Side-chain swaps in a nanobody against a STAS domain-containing protein

The starting design is a 120-residue nanobody: QVQLQESGGGLVQPGGSLRLSCAASGLTSGILIISWYRQAPGKERELVATTLSEVDVSQYADSVKGRFTISRDNAKNTVSLQMNSLKPEDTAVYYCNLVLIGAYSISEYWGQGTQVTVSS

Its target is a STAS domain-containing protein from Ignavibacteriota, possibly one domain of it: MPEIKKSYKESDSIKSVVLEINEDNLGLNQFTLLNDAVKEEISGGIKSVHLDLSGLNTINSSGLGILISCLKSAKNSNAELKLLNCNEKILSILKLTKLDKVFDL

Structure prediction before any mutation:
């Protein structure tokens, strides 16, 4: 089972993390691990979470729901959430659902 | 079946205000992305504002930032667009758009539109 890779940095006294998904597709379990990791990092004081999606080939409705859950967790704690490295297929899906505007892409 | 009904359009003088509402019925479980679009005569339909059902996040077109506010009333299944400091260039048909993200499907719905006219 691949793990979520975490990279930490601090800039201008803002602690941030990059969470990398090392899977080429999405199952519910992989996104559940991501959502739990986001919640854990925010509870630990992280104020900026970047989700690196470079490992994903595609995303379905369940995966979109989990990304929105991650955004909700961040907003509820006044933390920022950003999506990085979406491929063309994922960007097209985000645009069709208007989530590109929601995630400011 | 999902139905969207816009209301609140009308004629208003420059500098005035209007509040648009979009009532949704027939919704199934899921996450909603709700948007307002507008289309002026001879122009393409353009995005005005977007919000989500699950997260307090809203995005606005640059031309309306600071003047328009999108809001939701989950108890009434309505989304509103408060439009202040209206200008003649805001004249358009305004459309409610809803994207429903369910467990196994993604669906998009449009309302029939409500006319906003800003003129002396």
């Amino acid at each position: 089972m691949p793990e979520i890779k975490k990279s930490y940095k601090e800039s201008d006294s803002i602690k941030s993390v990059v969470l990398e998904i090392n899977e080429d597709n999405l199952g519910l379990n992989q996104f559940t691990l991501l959502n739990d990791a986001v919640k854990e990092e925010i509870s630990g004081g992280i104020k900026s979470v970047h989700l690196d999606l470079s490992g994903l080939n595609t995303i379905n409705s369940s995966g979109l729901g989990i990304l929105i859950s991650c955004l909700k967790s961040a907003k509820n704690s006044n933390a920022e959430l950003k999506l990085l490295n979406c491929n063309e297929k994922i960007l097209s899906i985000l645009k069709l659902t208007k989530l590109d505007k929601v995630f400011d892409l | 079946q999902v139905q969207l009904q816009e209301s609140g359009g009308g004629l208003v003088q420059p500098g005035g205000s209007l509040r648009l509402s979009c009532a949704a019925s027939g919704l199934t479980s899921g996450i909603l992305i709700i948007s307002w679009y507008r289309q002026a005569p001879g122009k393409e339909r353009e995005l005005v504002a977007t919000t989500l059902s699950e997260v307090d996040v809203s995005q606005y077109a640059d031309s309306v930032k600071g003047r328009f506010t999108i809001s939701r009333d989950n108890a009434k299944n309505t989304v509103s667009l408060q439009m202040n400091s209206l200008k003649p260039e805001d004249t358009a048909v305004y459309y409610c758009n809803l994207v429903l993200i369910g467990a196994y499907s993604i669906s998009e719905y449009w309302g029939q539109g409500t006319q906003v006219t800003v003129s002396s």

All structures and binding changes here come from a computational model that judges predicted interfaces, not from measurement. Numbering runs sequentially along each chain, without an antibody scheme.

The nanobody sits on a mostly helical surface. CDR1 and CDR2 cover the target's hydrophobic Ile68, Leu71, Leu99 and Val102, while the CDR3 backbone hydrogen-bonds to target Ser61 and Ser62. Binder Glu54 and Glu108 form salt bridges with target Lys72 and Lys98, respectively, and framework Tyr37 and Leu47 lean on target Lys98 and Lys101. Each design is made from, and compared with, the best so far, called the reference.

1. Leu52→Ile changes a CDR2 residue resting on target Ile68 and Val102. The design ranks better and becomes the reference. Ile52 keeps both partners, while binder Ile33, Thr50 and Val57 gain contacts with target Val102, Lys101 and Lys75, respectively. Branching nearer the backbone may help the surrounding residues settle against the target.

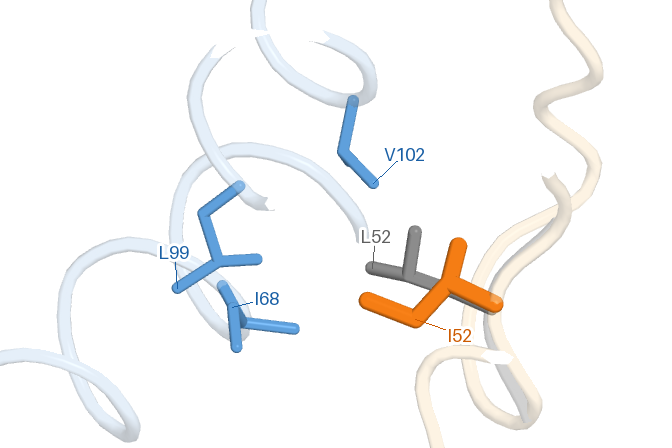
Leu52→Ile, with the old side chain gray, the new one orange, and target Ile68, Leu99 and Val102 blue. The close-ups each come from a single predicted structure, whose polar contacts are dashed; the text counts only contacts that most of the models share.

2. Ile33→Val shortens a CDR1 side chain touching target Lys98, Leu99 and Val102. The swap is predicted to strengthen binding and is carried forward. Val33 retains Lys98 and Leu99 but loses Val102, and binder Ile101 leaves target Leu64. These losses do not explain the gain, though relief of crowding is possible.

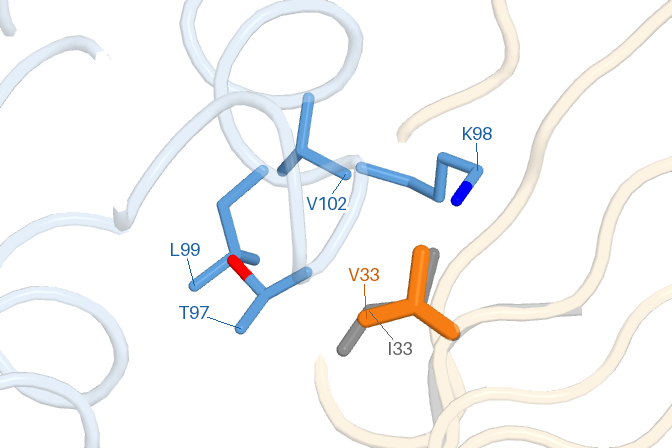
Ile33→Val beside target Thr97, Lys98, Leu99 and Val102.

3. Gly102→Leu adds a side chain in CDR3, where the backbone hydrogen-bonds to target Ser61. This design ranks worse. The bond persists, but leucine finds no packing partner, so it probably leaves hydrophobic surface exposed.

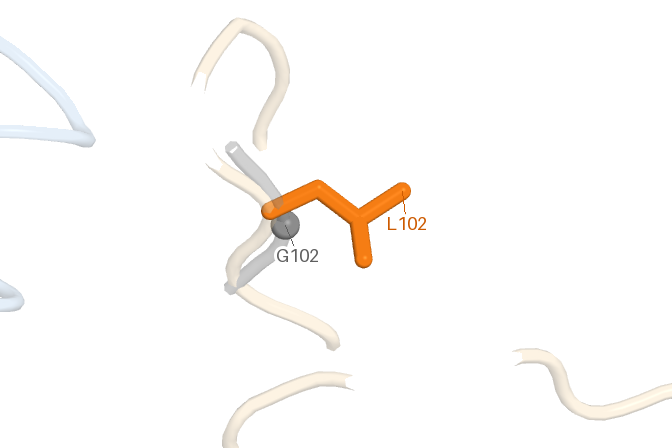
Gly102→Leu, with no target residue near enough to draw.

4. Val55→Ile enlarges a CDR2 residue lying against target Leu71, Lys72 and Lys75. Predicted binding is about the same, and the reference stays. Isoleucine meets the same partners, suggesting that valine already covers this patch adequately.

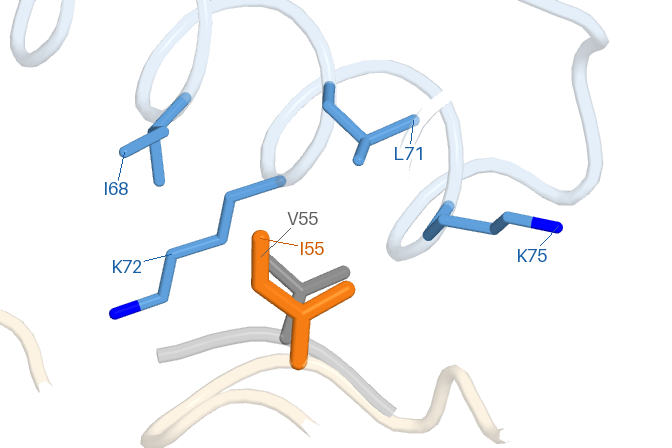
Val55→Ile beside target Ile68, Leu71, Lys72 and Lys75.

5. Ser35→Gly/Val55→Ala/Gly102→Tyr/Tyr104→Leu spans all three CDRs. Ser35 grazes target Lys98, and Val55 covers target Leu71, Lys72 and Lys75. Gly102 bonds to target Ser61, which Tyr104 only brushes. The design ranks far worse, and the model cannot place it reliably. Reduced packing at 55 is one plausible cause, but no swap is isolated.

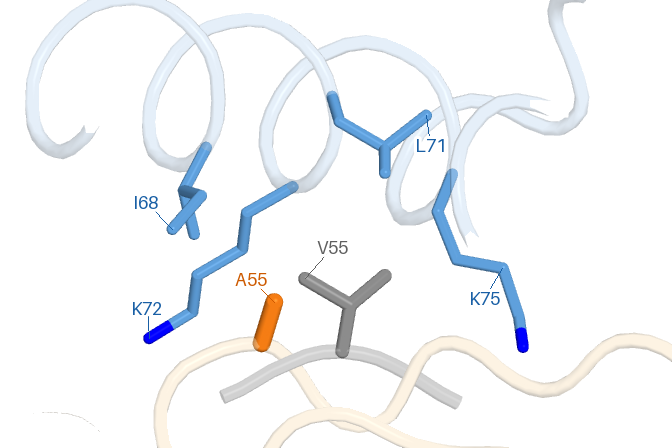
Val55→Ala beside target Ile68, Leu71, Lys72 and Lys75.

6. Ile52→Lys/Gly102→Ser/Ser105→Gly/Glu108→Asp alters CDR2 and CDR3. Ile52 sits on target Ile68 and Val102, Gly102 bonds to target Ser61, Ser105 skims that serine, and Glu108 pairs with target Lys98. Binding is predicted to weaken greatly, and no dependable arrangement emerges. Burying lysine in a hydrophobic patch could be costly, as could shortening the salt-bridging acid.

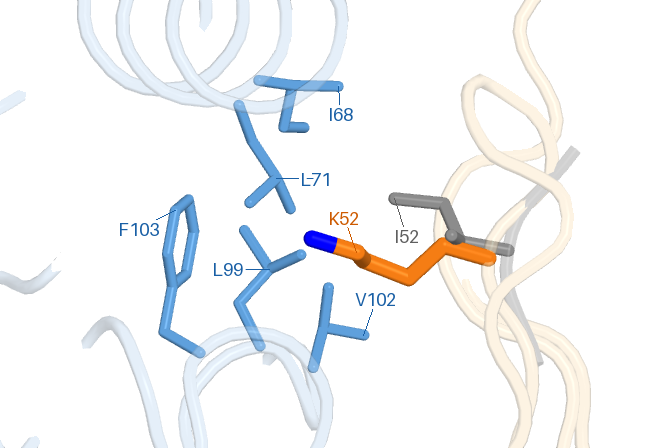
Ile52→Lys overlaid on the reference pose, near target Ile68, Leu71, Leu99 and Val102.

7. Gly102→Thr puts a small polar residue at the CDR3 backbone contact with target Ser61. The ranking hardly moves, so the reference stands. The hydrogen bond remains, and threonine probably tolerates solvent exposure better than leucine does.

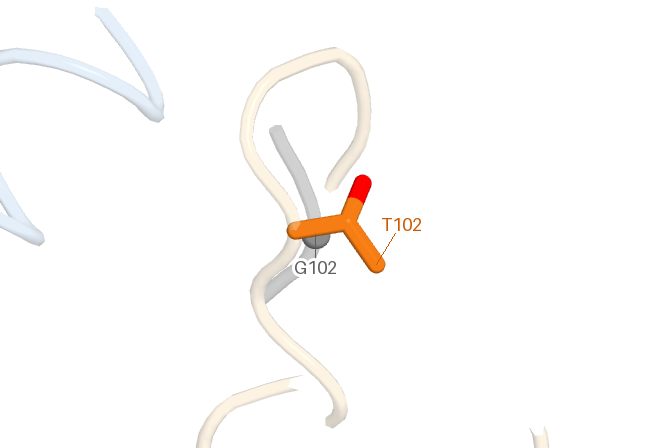
Gly102→Thr, with no target residue within drawing range.

8. Gly102→Gln places a longer polar residue at the same contact with target Ser61. It is predicted to impair binding, although the backbone bond survives. The contacts give no reason. Since leucine and glutamine both cost something and threonine does not, length may matter more than polarity.

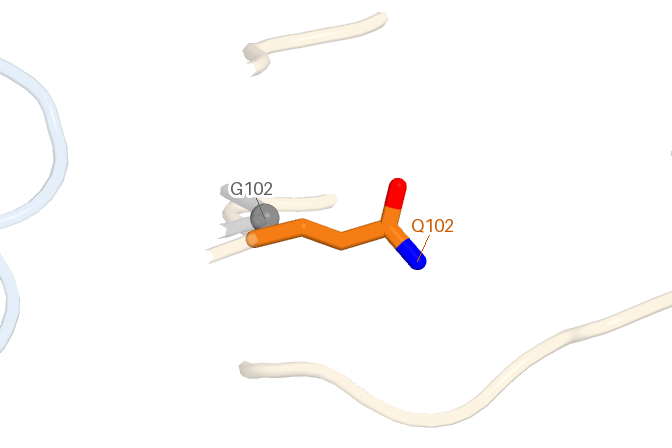
Gly102→Gln, with no target residue close enough to show.

9. Tyr104→His replaces a CDR3 ring that only brushes target Ser61. The design ranks about level and is not kept. Histidine makes equally marginal contact, suggesting that neither ring contributes much.

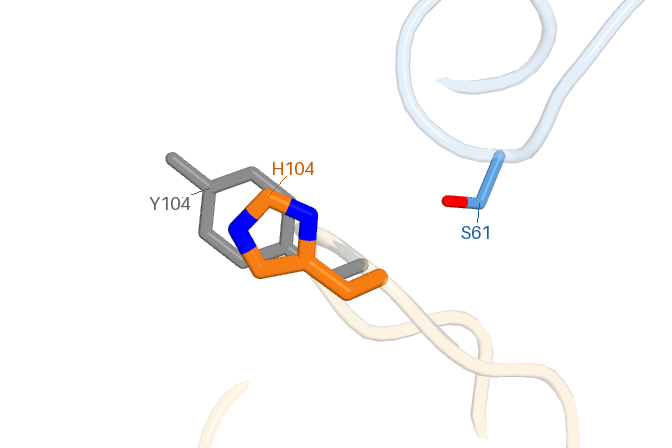
Tyr104→His beside target Ser61.

10. Ile31→Thr/Val55→Ile/Val57→Ile/Gly102→Thr involves every CDR. Ile31 touches target Ile68, Val55 covers target Leu71, Lys72 and Lys75, Val57 meets target Lys75 and Val102, and Gly102 bonds to target Ser61. The combination is predicted to improve binding, and all four swaps enter the reference. Positions 31, 55 and 102 keep their partners, while Ile57 trades Val102 for Leu71. Binder Asp56 gains a backbone hydrogen bond to target Lys75, and binder Ile101 stops packing against Ser61. Ile55 and Thr102 are each neutral alone, so the gain probably involves Thr31, Ile57 or cooperation among the swaps.

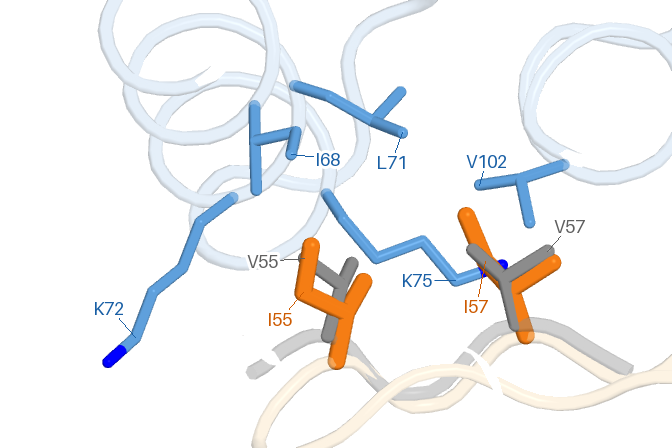
Val55→Ile/Val57→Ile beside target Ile68, Leu71, Lys72, Lys75 and Val102.

11. Ile101→Leu/Thr102→Tyr/Tyr104→His/Glu108→Asn reworks CDR3. Ile101 rests on target Leu99, Thr102 bonds to target Ser61, Tyr104 grazes target Leu28 and Ser61, and Glu108 pairs with target Lys98. This design ranks far worse. Leu101 shifts to target Leu64 and Thr97, Tyr102 loses the backbone bond, and neutral Asn108 only skims target Leu96 and Lys98. Binder Glu54 also loses its bridge to target Lys72. Losing both salt bridges probably matters, though the swaps' effects cannot be separated.

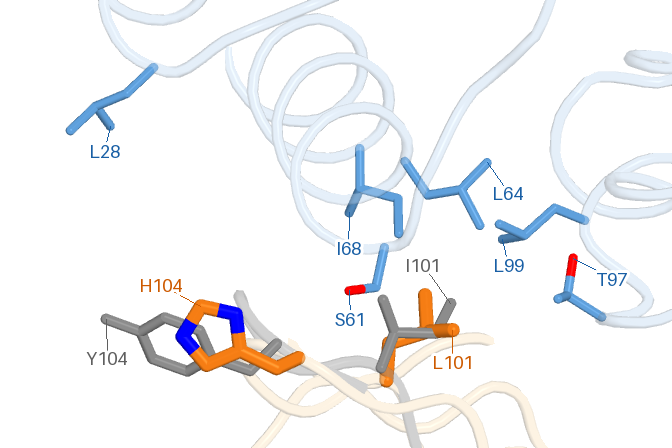
Ile101→Leu/Tyr104→His near target Leu28, Ser61, Leu64, Thr97 and Leu99.

12. Ile101→Asn makes the CDR3 residue against target Leu99 polar. Predicted binding weakens sharply. Asn101 only brushes target Ser61, Leu64, Gly65 and Ile68, and binder Thr102 loses its bond to Ser61, although binder Val33 gains target Val102. An amide seems poorly suited to this largely nonpolar surface, where isoleucine may anchor the loop.

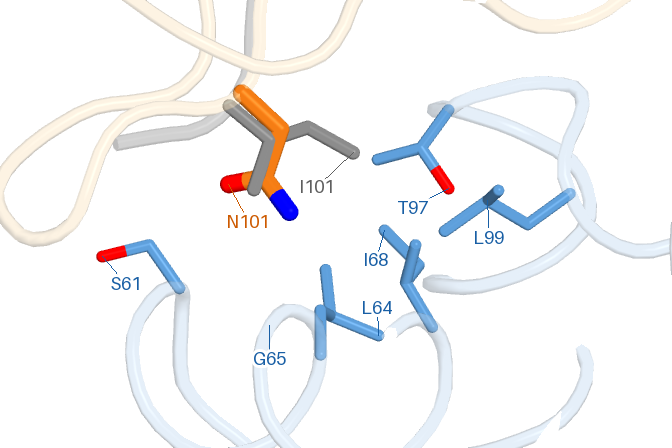
Ile101→Asn among target Ser61, Leu64, Gly65, Ile68 and Leu99.

13. Thr50→Asp/Ile52→Met/Ile55→Lys/Tyr104→Trp centres on CDR2. Thr50 touches target Lys101, Ile52 meets target Ile68 and Val102, and Ile55 covers target Leu71, Lys72 and Lys75. In CDR3, Tyr104 skims target Leu28 and Ser61. The result ranks far worse, with no trustworthy placement. Repulsion between binder Lys55 and the target lysines is one possible contributor.

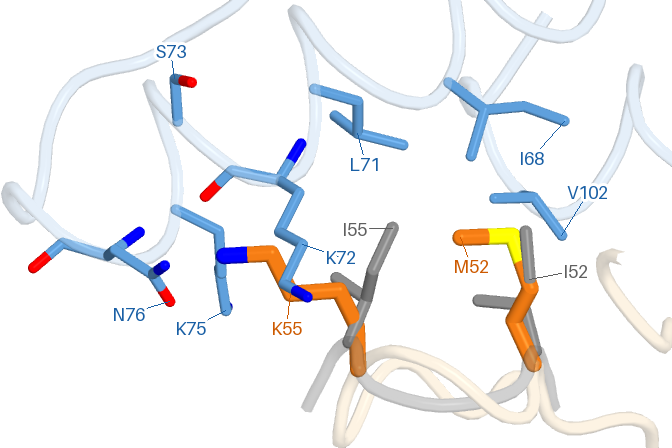
Ile52→Met/Ile55→Lys overlaid on the reference pose, near target Ile68, Leu71, Lys72, Lys75 and Val102.

14. Asp56→Gly changes a CDR2 residue with a backbone hydrogen bond to target Lys75. The swap is predicted to impair binding severely. Gly56 retains only a glancing contact with Lys75. Glycine's flexibility may loosen the turn, which would make even a backbone bond depend on the side chain.

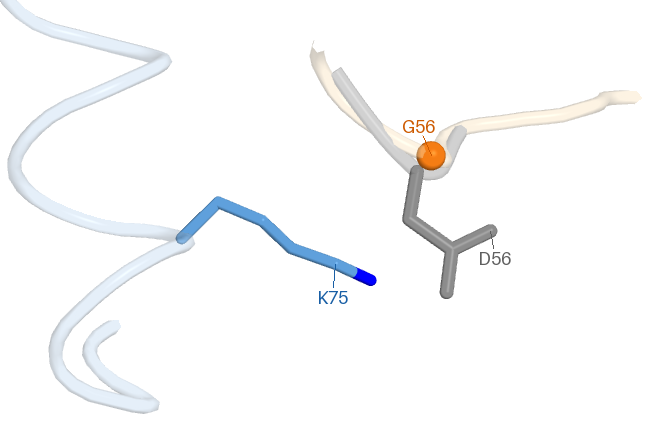
Asp56→Gly beside target Lys75.

15. Ile52→Leu returns the starting residue to the CDR2 contact with target Ile68 and Val102. It ranks far worse. Leu52 holds only Val102, binder Glu54 loses its bridge to target Lys72, and binder Ile57 leaves target Leu71. Together with design 1, this suggests that isoleucine's shape positions the whole loop.

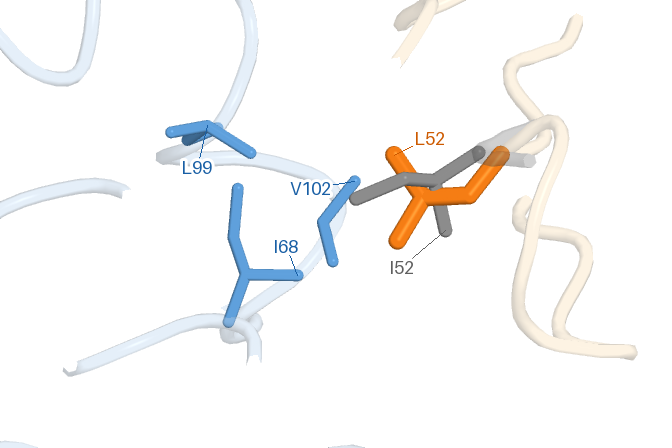
Ile52→Leu beside target Ile68, Leu99 and Val102.

16. Ile55→Gly removes the CDR2 side chain covering target Leu71, Lys72 and Lys75. A large weakening of binding is predicted. Gly55 has no consistent partner, though binder Ile57 picks up Lys72. The site apparently needs nonpolar bulk against the leucine and the lysines' hydrocarbon stems.

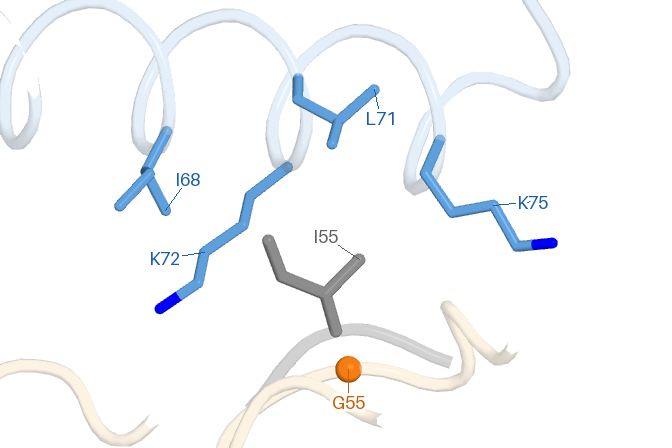
Ile55→Gly beside target Ile68, Leu71, Lys72 and Lys75.

17. Thr31→Val/Ile55→Tyr/Asn97→Ser/Ser105→Arg changes all three CDRs. Thr31 touches target Ile68, Ile55 covers target Leu71, Lys72 and Lys75, Asn97 grazes target Lys98, and Ser105 has a backbone bond to target Ser61. The design ranks far worse, and its position on the target is uncertain. Tyrosine or arginine may be too bulky, but neither is tested alone.

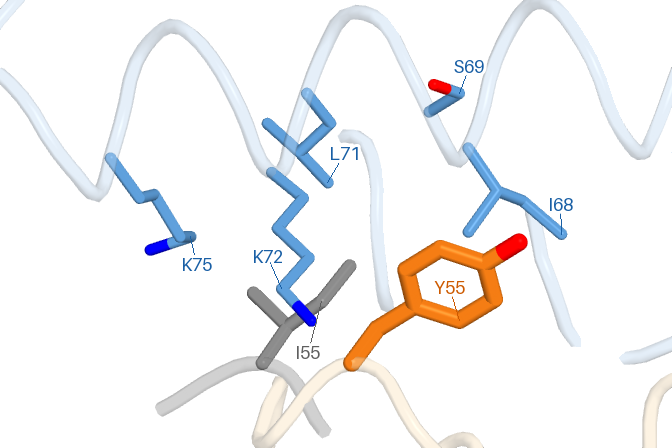
Ile55→Tyr beside target Ile68, Ser69, Leu71, Lys72 and Lys75.

18. Ile106→Glu introduces a charge where CDR3 lies against target Ser61 and Thr97. Predicted binding is essentially unchanged, and the reference stays. Glu106 keeps both contacts, adds target Leu64 and hydrogen-bonds to Ser61. Binder Thr102 and Ala103 lose their backbone bonds to Ser61, while Ala103 gains one to target Ser62. The gains and losses plausibly cancel.

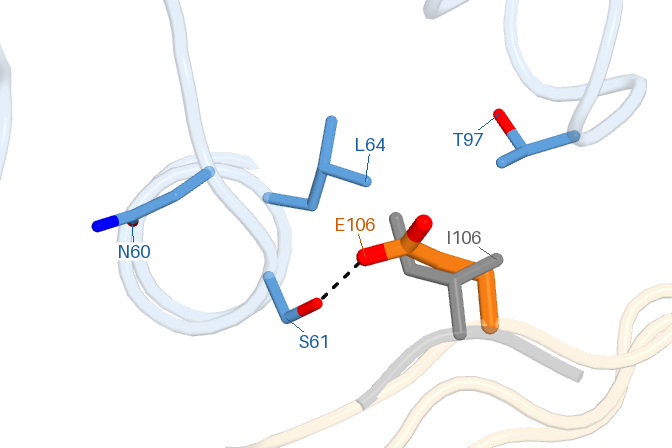
Ile106→Glu beside target Asn60, Ser61, Leu64 and Thr97.

19. Val33→Trp puts a large ring at the CDR1 contact with target Lys98 and Leu99. The design ranks far worse and yields no convincing complex. With valine also ahead of isoleucine, space here appears limited.

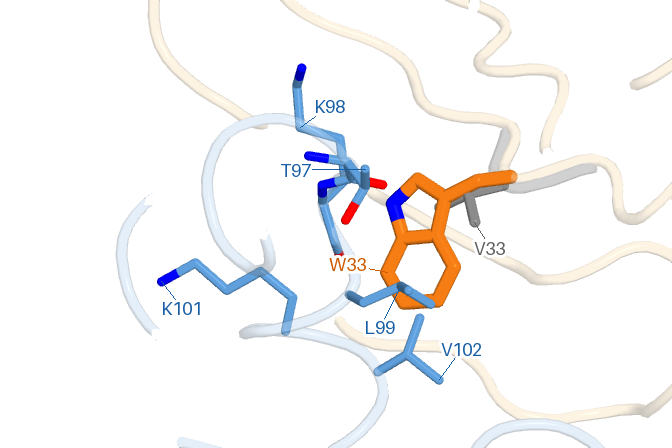
Val33→Trp overlaid on the reference pose, near target Thr97, Lys98, Leu99, Lys101 and Val102.

The best overall is design 10, carrying Ile31→Thr/Ile33→Val/Leu52→Ile/Val55→Ile/Val57→Ile/Gly102→Thr. It ranks far better than the start, and its predicted interface is moderately confident.

Its sequence is: QVQLQESGGGLVQPGGSLRLSCAASGLTSGTLVISWYRQAPGKERELVATTISEIDISQYADSVKGRFTISRDNAKNTVSLQMNSLKPEDTAVYYCNLVLITAYSISEYWGQGTQVTVSS

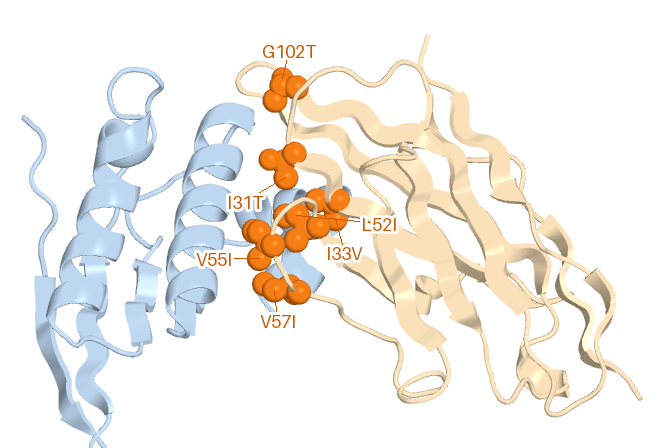
The whole final complex, with the target pale blue, the binder pale orange and side chains that differ from the start as orange spheres.

Against this target, the predictions favor compact, branched hydrophobic residues on the binder: valine at 33 against target Lys98 and Leu99, isoleucine at 52 against Ile68 and Val102, valine or isoleucine at 55 against Leu71, Lys72 and Lys75, and isoleucine at 101 against Leu99. Binder Thr31 and Ile57 are supported only as part of a combination.

Around that core, the predictions favor keeping binder Asp56 for its backbone bond to target Lys75, along with CDR3 hydrogen bonds to target Ser61. Binder Glu54 and Glu108 appear useful opposite target Lys72 and Lys98, though neither is changed alone. The binder tolerates histidine at 104 and glutamate at 106. The predictions argue against tryptophan at 33, leucine at 52, glycine at 55 or 56, asparagine at 101, and longer side chains such as leucine or glutamine at 102, where glycine or threonine serves.